User: The target is a DUF771 domain-containing protein from Staphylococcus: MNIMNKTLNSESVSIEIPIQTIMNAIHSFSQDNQLNQLQLVILTKEQYDESQNSEKSVQMNMLELQEEMQRDRSWIIKHLFQDEYFRRKIAKFSQFPINDSGKYLFHRKSMLKFLNDYAEEIVERSNNTIRIEKNRNQSMKPRKRGRA

The starting antibody Fv, numbered sequentially along each chain, is: VH: EVQLQESGPSLVKPSQTLSLTCSVTGDSITGEAWSWIRKFPGNKLEYMGYIFVIEFIDYHPSLKSRISITRDTSKNQYYLQLNSVTTEDTATYYCARHGLDYWGQGTSVTVSS VL: DIVLTQSPATLSVTPGDSVSLSCRASQSVLPDVHWYQQKSHESPRLLIKYADELESGIPSRFSGSGSGTDFTLSINSVETEDFGMYFCQQSRQFPYTFGGGTKLEIK

Backbone model:
């Protein structure tokens, strides 16, 4: 849709958007009680397609992984990379830092597939790790007392 | 196919340092974690530690003061160094991929005067 | 450290028998228990990973099961090449630990 094509002779340019499309969007936001966060963006189809295709590199870094999982770095390291079960699967499409200045890089498509395929196991294993550590701290805390 | 091969001395004197090499063929060591395991007389196995990347190195707590596991990616090798050995360190030493799905043939090390 | 106790220490059987080997953990490690076979003068061989997942290339007469702290390796109709040592191992909490082993021997 080209909205800048005919402003030369004090004529306005108008566009037609199916009212049902607008109403569905408003309805969805209203049901989530986030209507005050609603923002309208108008794009040509070409602009919309470009924003979907050009936005992401083939590689994903650690900050992007944190955003995808909604977890901080230490949680991801502890519950994915230090878990041998997950680390072996992730390592097949990942580059882990070789030295202190190195960076994590993951093949984006493979990582997103992994997160989707193993979503339930990630929850189950991370919860179990927390339980195991809670039990270890309780049983190992008889650190002999007493010394001062 | 992935293959691992240990090499190093078969006899080490007490108080010396045991140094072993694991040579890996058929896979690059940079994509995996790599382990050292030892088997004492009497069939007791001990997981000594592993190396992956610099942030993921773990050593058995009883060995932590005297063990070092390192790697050389250009040679596709990783190494075990165990300082201040005693006769209690006499064992067969294995290198293995971290999931323990591939093992070396093992190398027998005796610590004796 | 998580202690794995294997029993029996020795199991004498005739080829064709079906057997079960026990591994008990000092605390819950499900499913992070793995089983290995070691024949004389050979390196350990992974049989079962994560309690019940058969490793590629291992005969289907081997199977694993377990819950909480109790784990079992089963061999249905033992064959002559199955005699040797069997070890369980946990990878839930570092340091990773092995059981003391069960020797499967010919009767």

Model: Every structure and binding effect described here is a computational prediction, not a measurement.

User: Heavy Ile54 packs on target Asn99 and Asp100. Light Arg92 hydrogen-bonds to target Thr129 and the Arg125 backbone, near that arginine's positive charge. What verdict would you give heavy Ile54Asn with light Arg92Asp?

Model: Very unfavourable; predicted binding falls sharply. No reliable pose emerges, so neither substitution can be singled out. The starting sequence remains the working design.

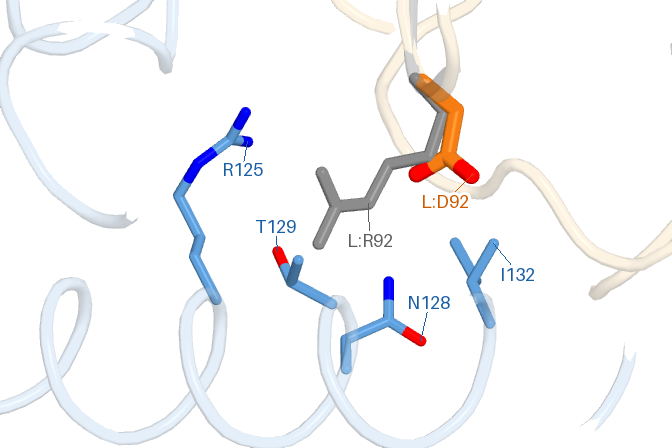
Light Arg92Asp laid onto the earlier pose near target Arg125, Asn128, Thr129 and Ile132, with the old side chain gray, the new orange and the target blue. Throughout, dashed lines are the polar contacts of just the one model drawn; the description keeps to bonds found in a majority of the models.

User: Light Asp32 forms a salt bridge with target Arg125, while light Tyr96 has no steady contact. Say what light Asp32Leu with Tyr96Ala does to the interaction.

Model: It greatly loosens the predicted interaction, leaving the pose uncertain. Leucine cannot keep the salt bridge, though removing the tyrosine ring may also matter.

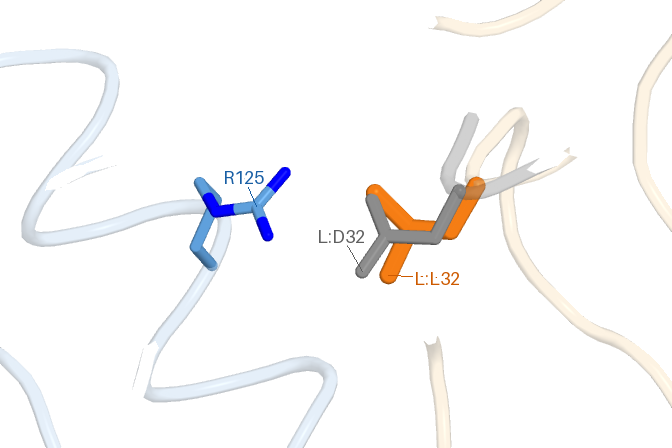
Light Asp32Leu laid onto the earlier pose near target Arg125.

User: Heavy Asp101, in CDR-H3, only grazes target Arg88. Would heavy Asp101Trp make binding worse or better?

Model: Far better, by prediction. Tryptophan packs on Arg88, plausibly because its broad ring suits arginine's flat, charged end. Light Gln27, Ser28 and Leu30 also gain contacts with target Ile132, Asn128 and Glu124, respectively. This becomes the working design.

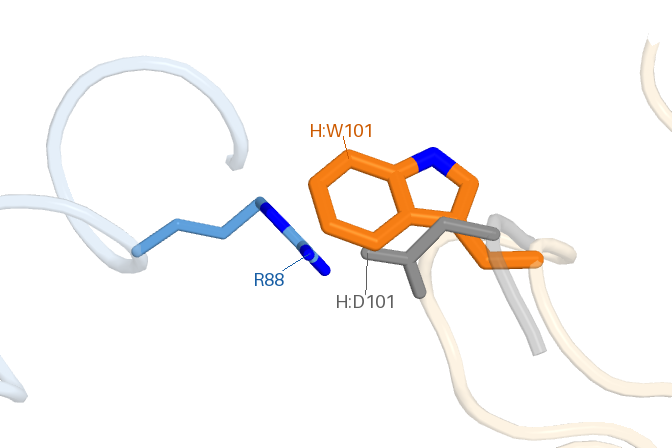
Heavy Asp101Trp beside target Arg88.

User: In CDR-H2, heavy Ile54 now touches target Ile98 and Asn99, and heavy Phe56 sits against target Ile77, Phe81, Gln82, Phe96 and Tyr104. Is it true that Ile54Glu with Phe56Tyr leaves binding unaffected?

Model: No, predicted binding drops. In a different pose, the glutamate pairs with target Arg73, while the tyrosine merely brushes target Ser74 and Lys78. The new salt bridge apparently cannot repay the lost hydrophobic packing.

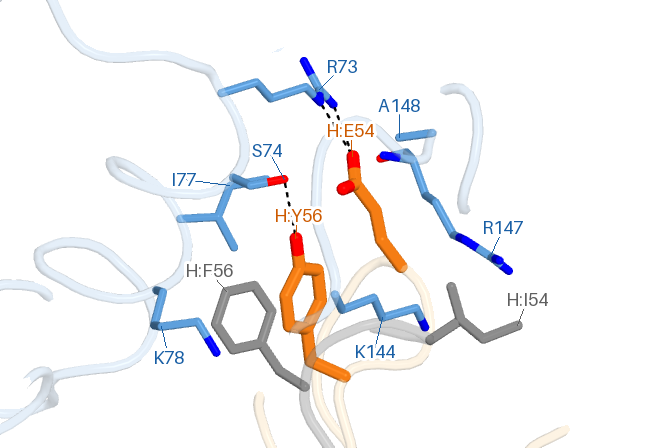
Heavy Phe56Tyr and Ile54Glu near target Arg73, Ser74, Ile77 and Lys78, with the old binder laid onto the new pose.

User: Light Tyr50 rests on target Tyr85. How would you describe the impact of light Tyr50Phe?

Model: Strongly negative, most likely. Phenylalanine touches target Glu84, Tyr85 and Arg88, but the modelled pose shifts and light Gln27 and Ser28 lose their contacts. The hydroxyl, which bonds to Glu84 in the starting design, may help position the binder.

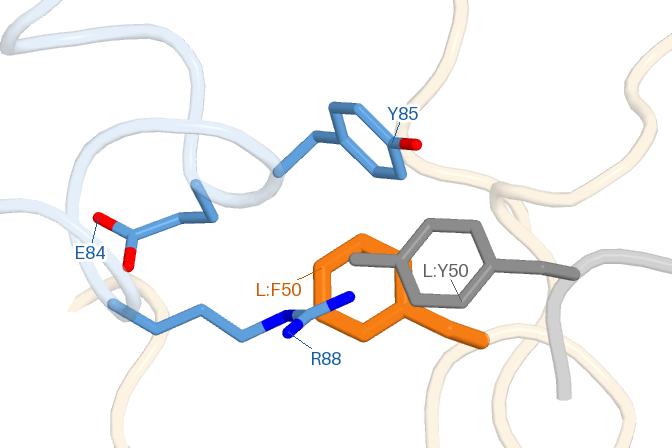
Light Tyr50Phe beside target Glu84, Tyr85 and Arg88.

User: What verdict would you give heavy Phe56Trp alone, in the patch around target Phe81?

Model: Unfavourable; predicted binding goes down. Tryptophan keeps target Ile77, Phe81, Phe96 and Tyr104 but loses Gln82. The larger ring may fit less comfortably.

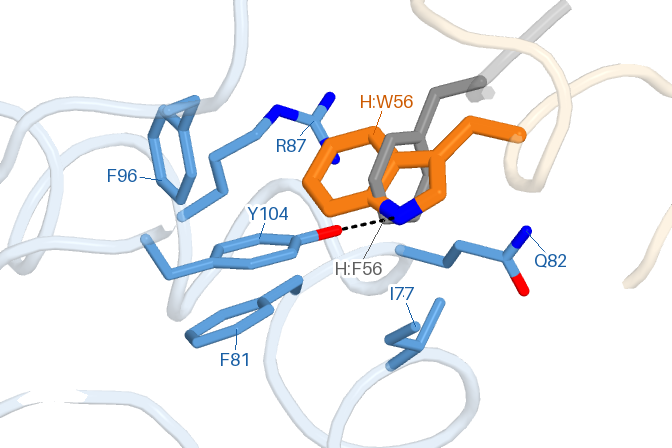
Heavy Phe56Trp among target Ile77, Phe81, Gln82, Phe96 and Tyr104.

User: Heavy Phe52 lies against target Arg87 and Phe96, adjoining that patch. Say what heavy Phe52Gly with Phe56Leu does.

Model: It loosens the predicted interaction considerably. The binder docks differently, with glycine barely reaching target Gln82 and leucine touching target Lys78 and Gln82. Removing both rings probably costs too much packing.

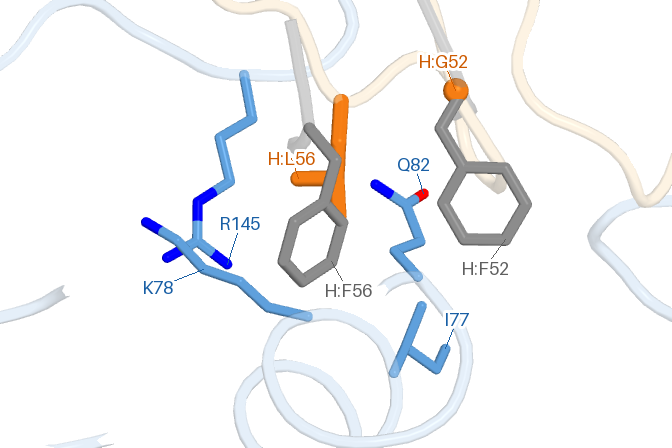
Heavy Phe56Leu and Phe52Gly near target Ile77, Lys78 and Gln82, with the old binder laid onto the new pose.

User: Next to heavy Phe52, heavy Val53 lightly touches target Phe96 and Pro97. Would Phe52Arg with Val53Ile be worse or better?

Model: Far worse, by prediction, with no dependable pose. Arginine would put a positive charge beside target Arg87 in place of a ring, though the isoleucine could contribute too.

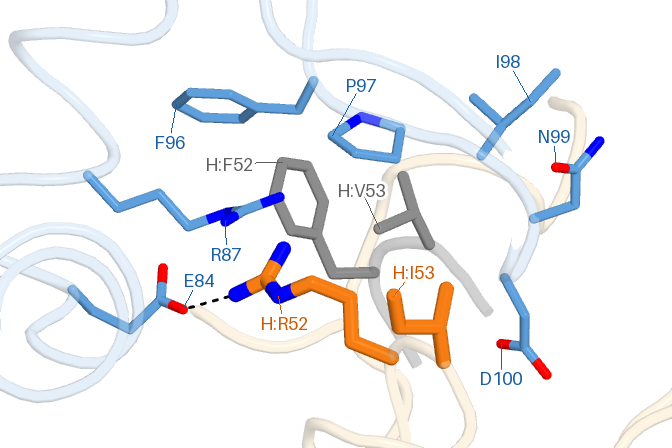
Heavy Phe52Arg and Val53Ile near target Arg87, Phe96 and Pro97.

User: Light Ser28 makes a backbone hydrogen bond to target Asn128. Does light Ser28Phe, paired with heavy Val53Ile, leave binding unaffected?

Model: No, predicted binding drops steeply. Phenylalanine reaches target Ile132 and isoleucine meets target Pro97 and Tyr104, but the pose shifts, costing heavy Trp101 and light Gln27 their contacts. Added bulk at either position could be responsible.

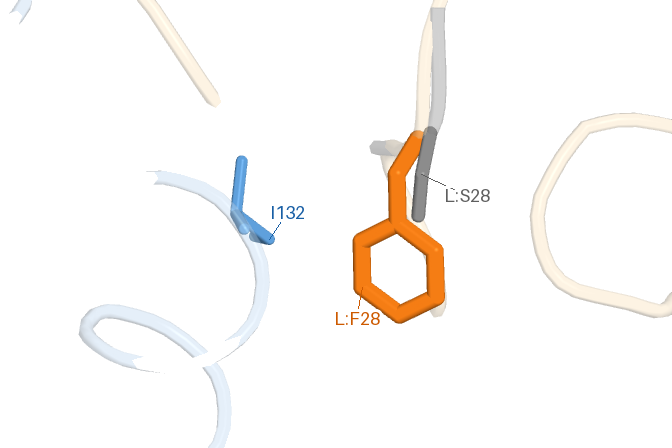
Light Ser28Phe beside target Ile132, with the old binder laid onto the new pose.

User: In the working design, light Arg92 forms a salt bridge with target Asp83 and hydrogen-bonds to target Asn128, Thr129 and the Arg125 backbone. What is the impact of light Arg92Tyr?

Model: Most likely very negative. The modelled pose changes, and of those partners tyrosine keeps only Asn128. Arginine's charge and multiple hydrogen-bond donors seem hard to replace.

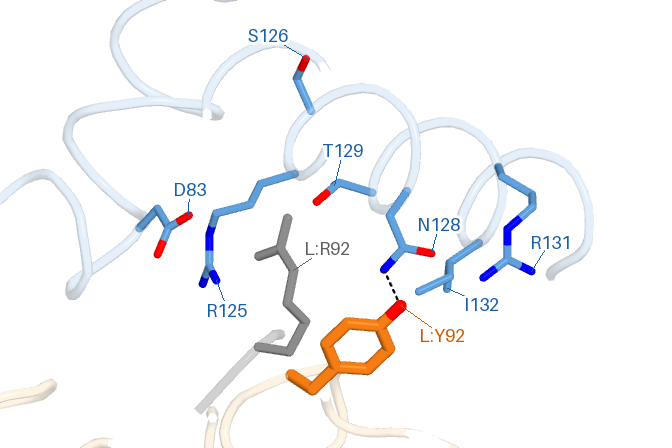
Light Arg92Tyr near target Asp83, Arg125, Asn128 and Thr129.

User: What is your verdict on light Arg92Tyr combined with heavy Ile54Lys, which replaces the residue against target Ile98 and Asn99?

Model: Very unfavourable; predicted binding goes far down. In a shifted pose, lysine hardly reaches target Asp100 and tyrosine again holds only target Asn128, so the missing arginine apparently goes uncompensated.

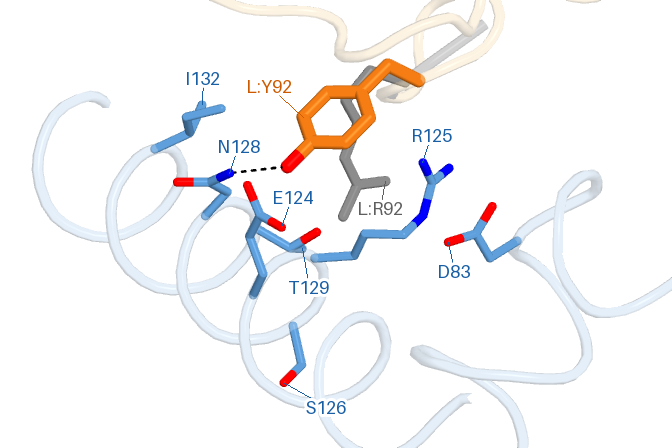
Light Arg92Tyr near target Asp83, Glu124, Arg125 and Asn128.

User: Heavy His98 packs on target Glu84, which light Ser91 just brushes. Say what heavy His98Ser with light Ser91Asn does.

Model: It tightens the predicted interaction. The longer asparagine hydrogen-bonds to Glu84, and the new serine makes a backbone hydrogen bond to target Arg88. Small polar groups may suit this charged spot, though the credit cannot be divided. Both join the working design.

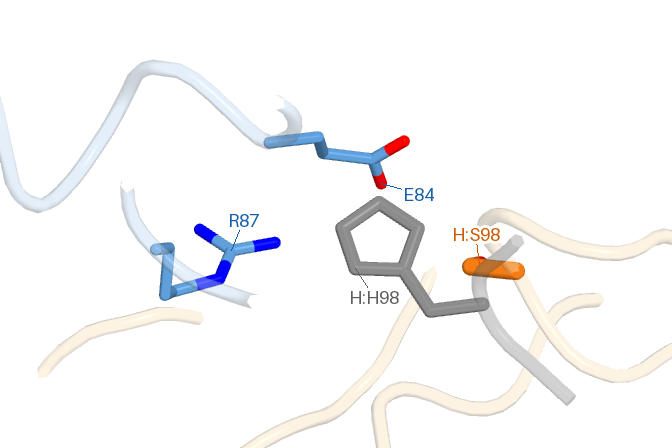
Heavy His98Ser beside target Glu84 and Arg87.

User: Heavy Gly99 grazes target Glu84 and Arg88, and heavy Phe56 contacts target Ile77, Phe81, Gln82 and Phe96. Would Phe56Leu with Gly99Pro be worse or better?

Model: Better, by prediction, and both are carried forward. Proline packs on Glu84 and Arg88 and may stiffen CDR-H3. Leucine keeps only Phe81 and Gln82, while heavy Thr30 and Arg71 gain contacts with target Ile98. Heavy Ser98 trades its Arg88 bond for one to Glu84. Leucine is thus acceptable here, with heavy Phe52 present, but not necessarily the source of the gain.

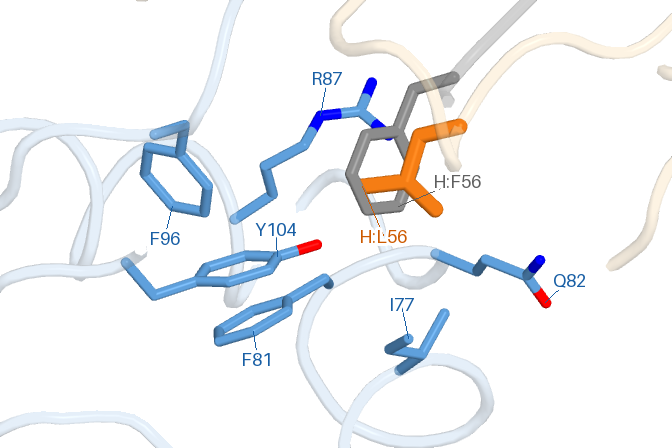
Heavy Phe56Leu near target Ile77, Phe81, Gln82 and Phe96.

User: Heavy Glu32 forms a salt bridge with target Arg88. Light Gln27 packs on target Ile132 and hydrogen-bonds to target Asn135. Is binding unaffected by heavy Glu32Asp with light Gln27Ser?

Model: No, it is predicted to drop. Aspartate keeps the salt bridge, but serine loses Asn135 and scarcely touches Ile132. The shorter reach at light 27 is the likelier cause, though it is not tested alone.

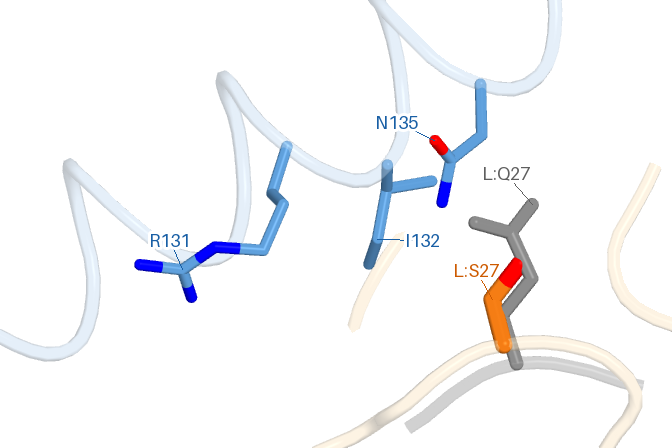
Light Gln27Ser near target Arg131, Ile132 and Asn135.

User: How would you describe the impact of light Arg92Leu, at the position linking target Asp83, Arg125, Asn128 and Thr129?

Model: Strongly negative, in the prediction. Leucine only packs on target Ile132, and light Ser28 loses its bond to Asn128. Hydrophobic contact seems a poor exchange for that polar network.

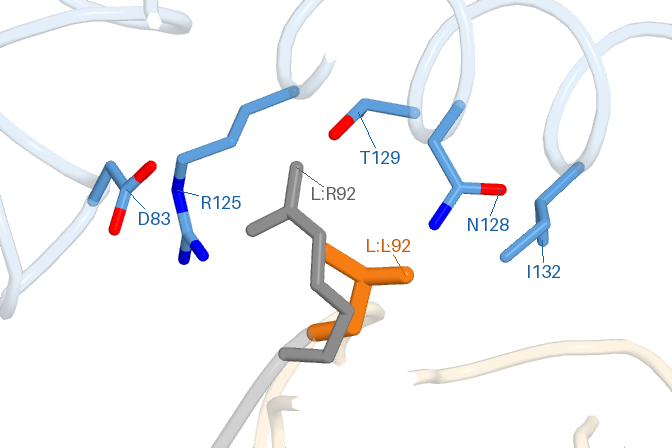
Light Arg92Leu near target Asp83, Arg125, Asn128, Thr129 and Ile132.

User: Heavy Ser98 hydrogen-bonds to target Glu84. What verdict would you give heavy Ser98Lys?

Model: Unfavourable; predicted binding declines. Lysine forms a salt bridge with Glu84 but sits near positive target Arg87, and light Asn91 and Tyr96 lose their Glu84 contacts. It probably crowds out those partners.

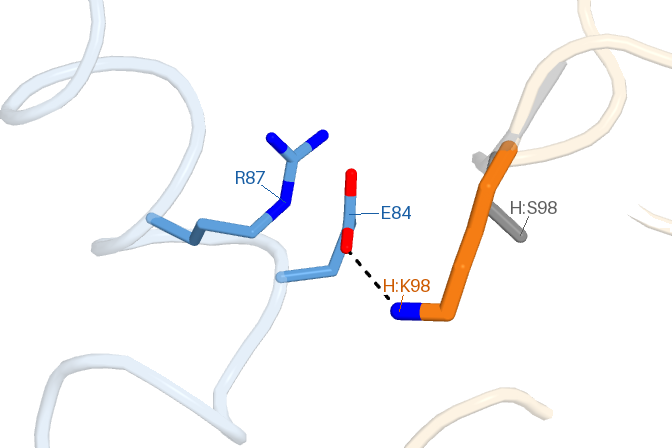
Heavy Ser98Lys beside target Glu84 and Arg87.

User: Heavy Arg97 lies near the like charge of target Arg88. Say what heavy Arg97Tyr does together with Ser98Arg, which replaces that same Glu84 partner.

Model: It loosens the predicted interaction. Tyrosine finds no steady contact, and the new arginine only skims target Glu84 and Arg88. Heavy Glu32 and Pro99 lose Arg88, and light Asn91 loses Glu84. Bulk at heavy 98 may again be disruptive, though either substitution could contribute.

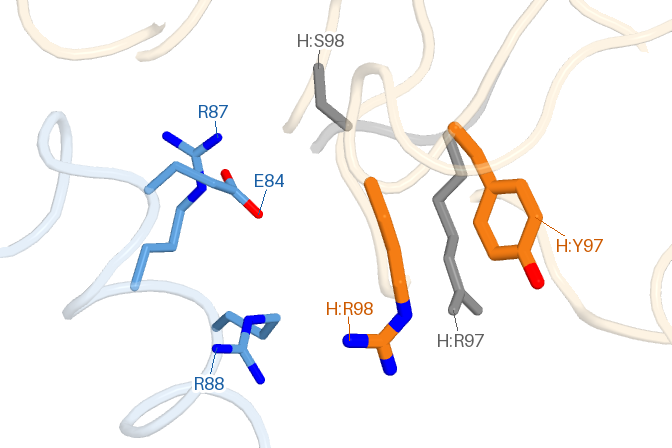
Heavy Ser98Arg and Arg97Tyr near target Glu84, Arg87 and Arg88.

User: Which design is best overall?

Model: The working design with heavy Phe56Leu, His98Ser, Gly99Pro and Asp101Trp plus light Ser91Asn. It has a confident modelled interface and is predicted to bind far better than the start: VH: EVQLQESGPSLVKPSQTLSLTCSVTGDSITGEAWSWIRKFPGNKLEYMGYIFVIELIDYHPSLKSRISITRDTSKNQYYLQLNSVTTEDTATYYCARSPLWYWGQGTSVTVSS VL: DIVLTQSPATLSVTPGDSVSLSCRASQSVLPDVHWYQQKSHESPRLLIKYADELESGIPSRFSGSGSGTDFTLSINSVETEDFGMYFCQQNRQFPYTFGGGTKLEIK

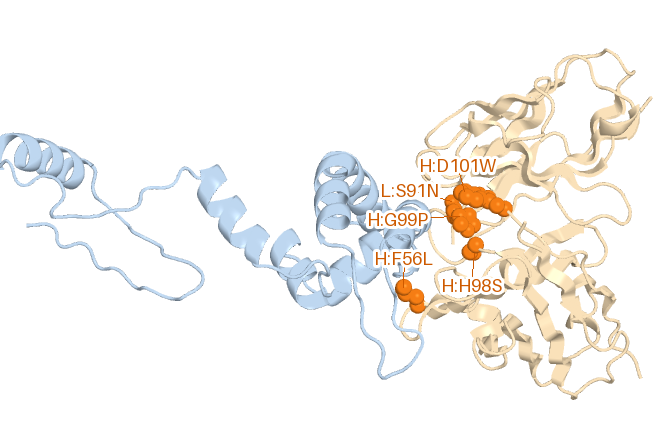
The final complex, with the target pale blue, the binder pale orange and the side chains that differ from the start as orange spheres.

User: What does this target want from a binder?

Model: Around target Arg88, the predictions favour tryptophan at heavy 101, the clearest single gain, alongside an acid at heavy 32 and proline at heavy 99. Target Glu84 appears to prefer compact polar partners, serine at heavy 98 and asparagine at light 91.

The surface around target Phe81 and Phe96 suits hydrophobic CDR-H2 residues: phenylalanine at heavy 52, valine at 53, isoleucine at 54, and leucine or phenylalanine at 56, although several of these change only in pairs. On the light chain, the predictions favour Arg92 for target Asp83, Asn128 and Thr129, Tyr50 against target Tyr85 and, less certainly, Asp32 for target Arg125 and Gln27 for target Asn135.

They argue against replacing light Arg92, removing the hydroxyl of light Tyr50, enlarging heavy 56 or putting a long positive side chain at heavy 98. Above all, avoid buying one new contact at the cost of those that hold the pose.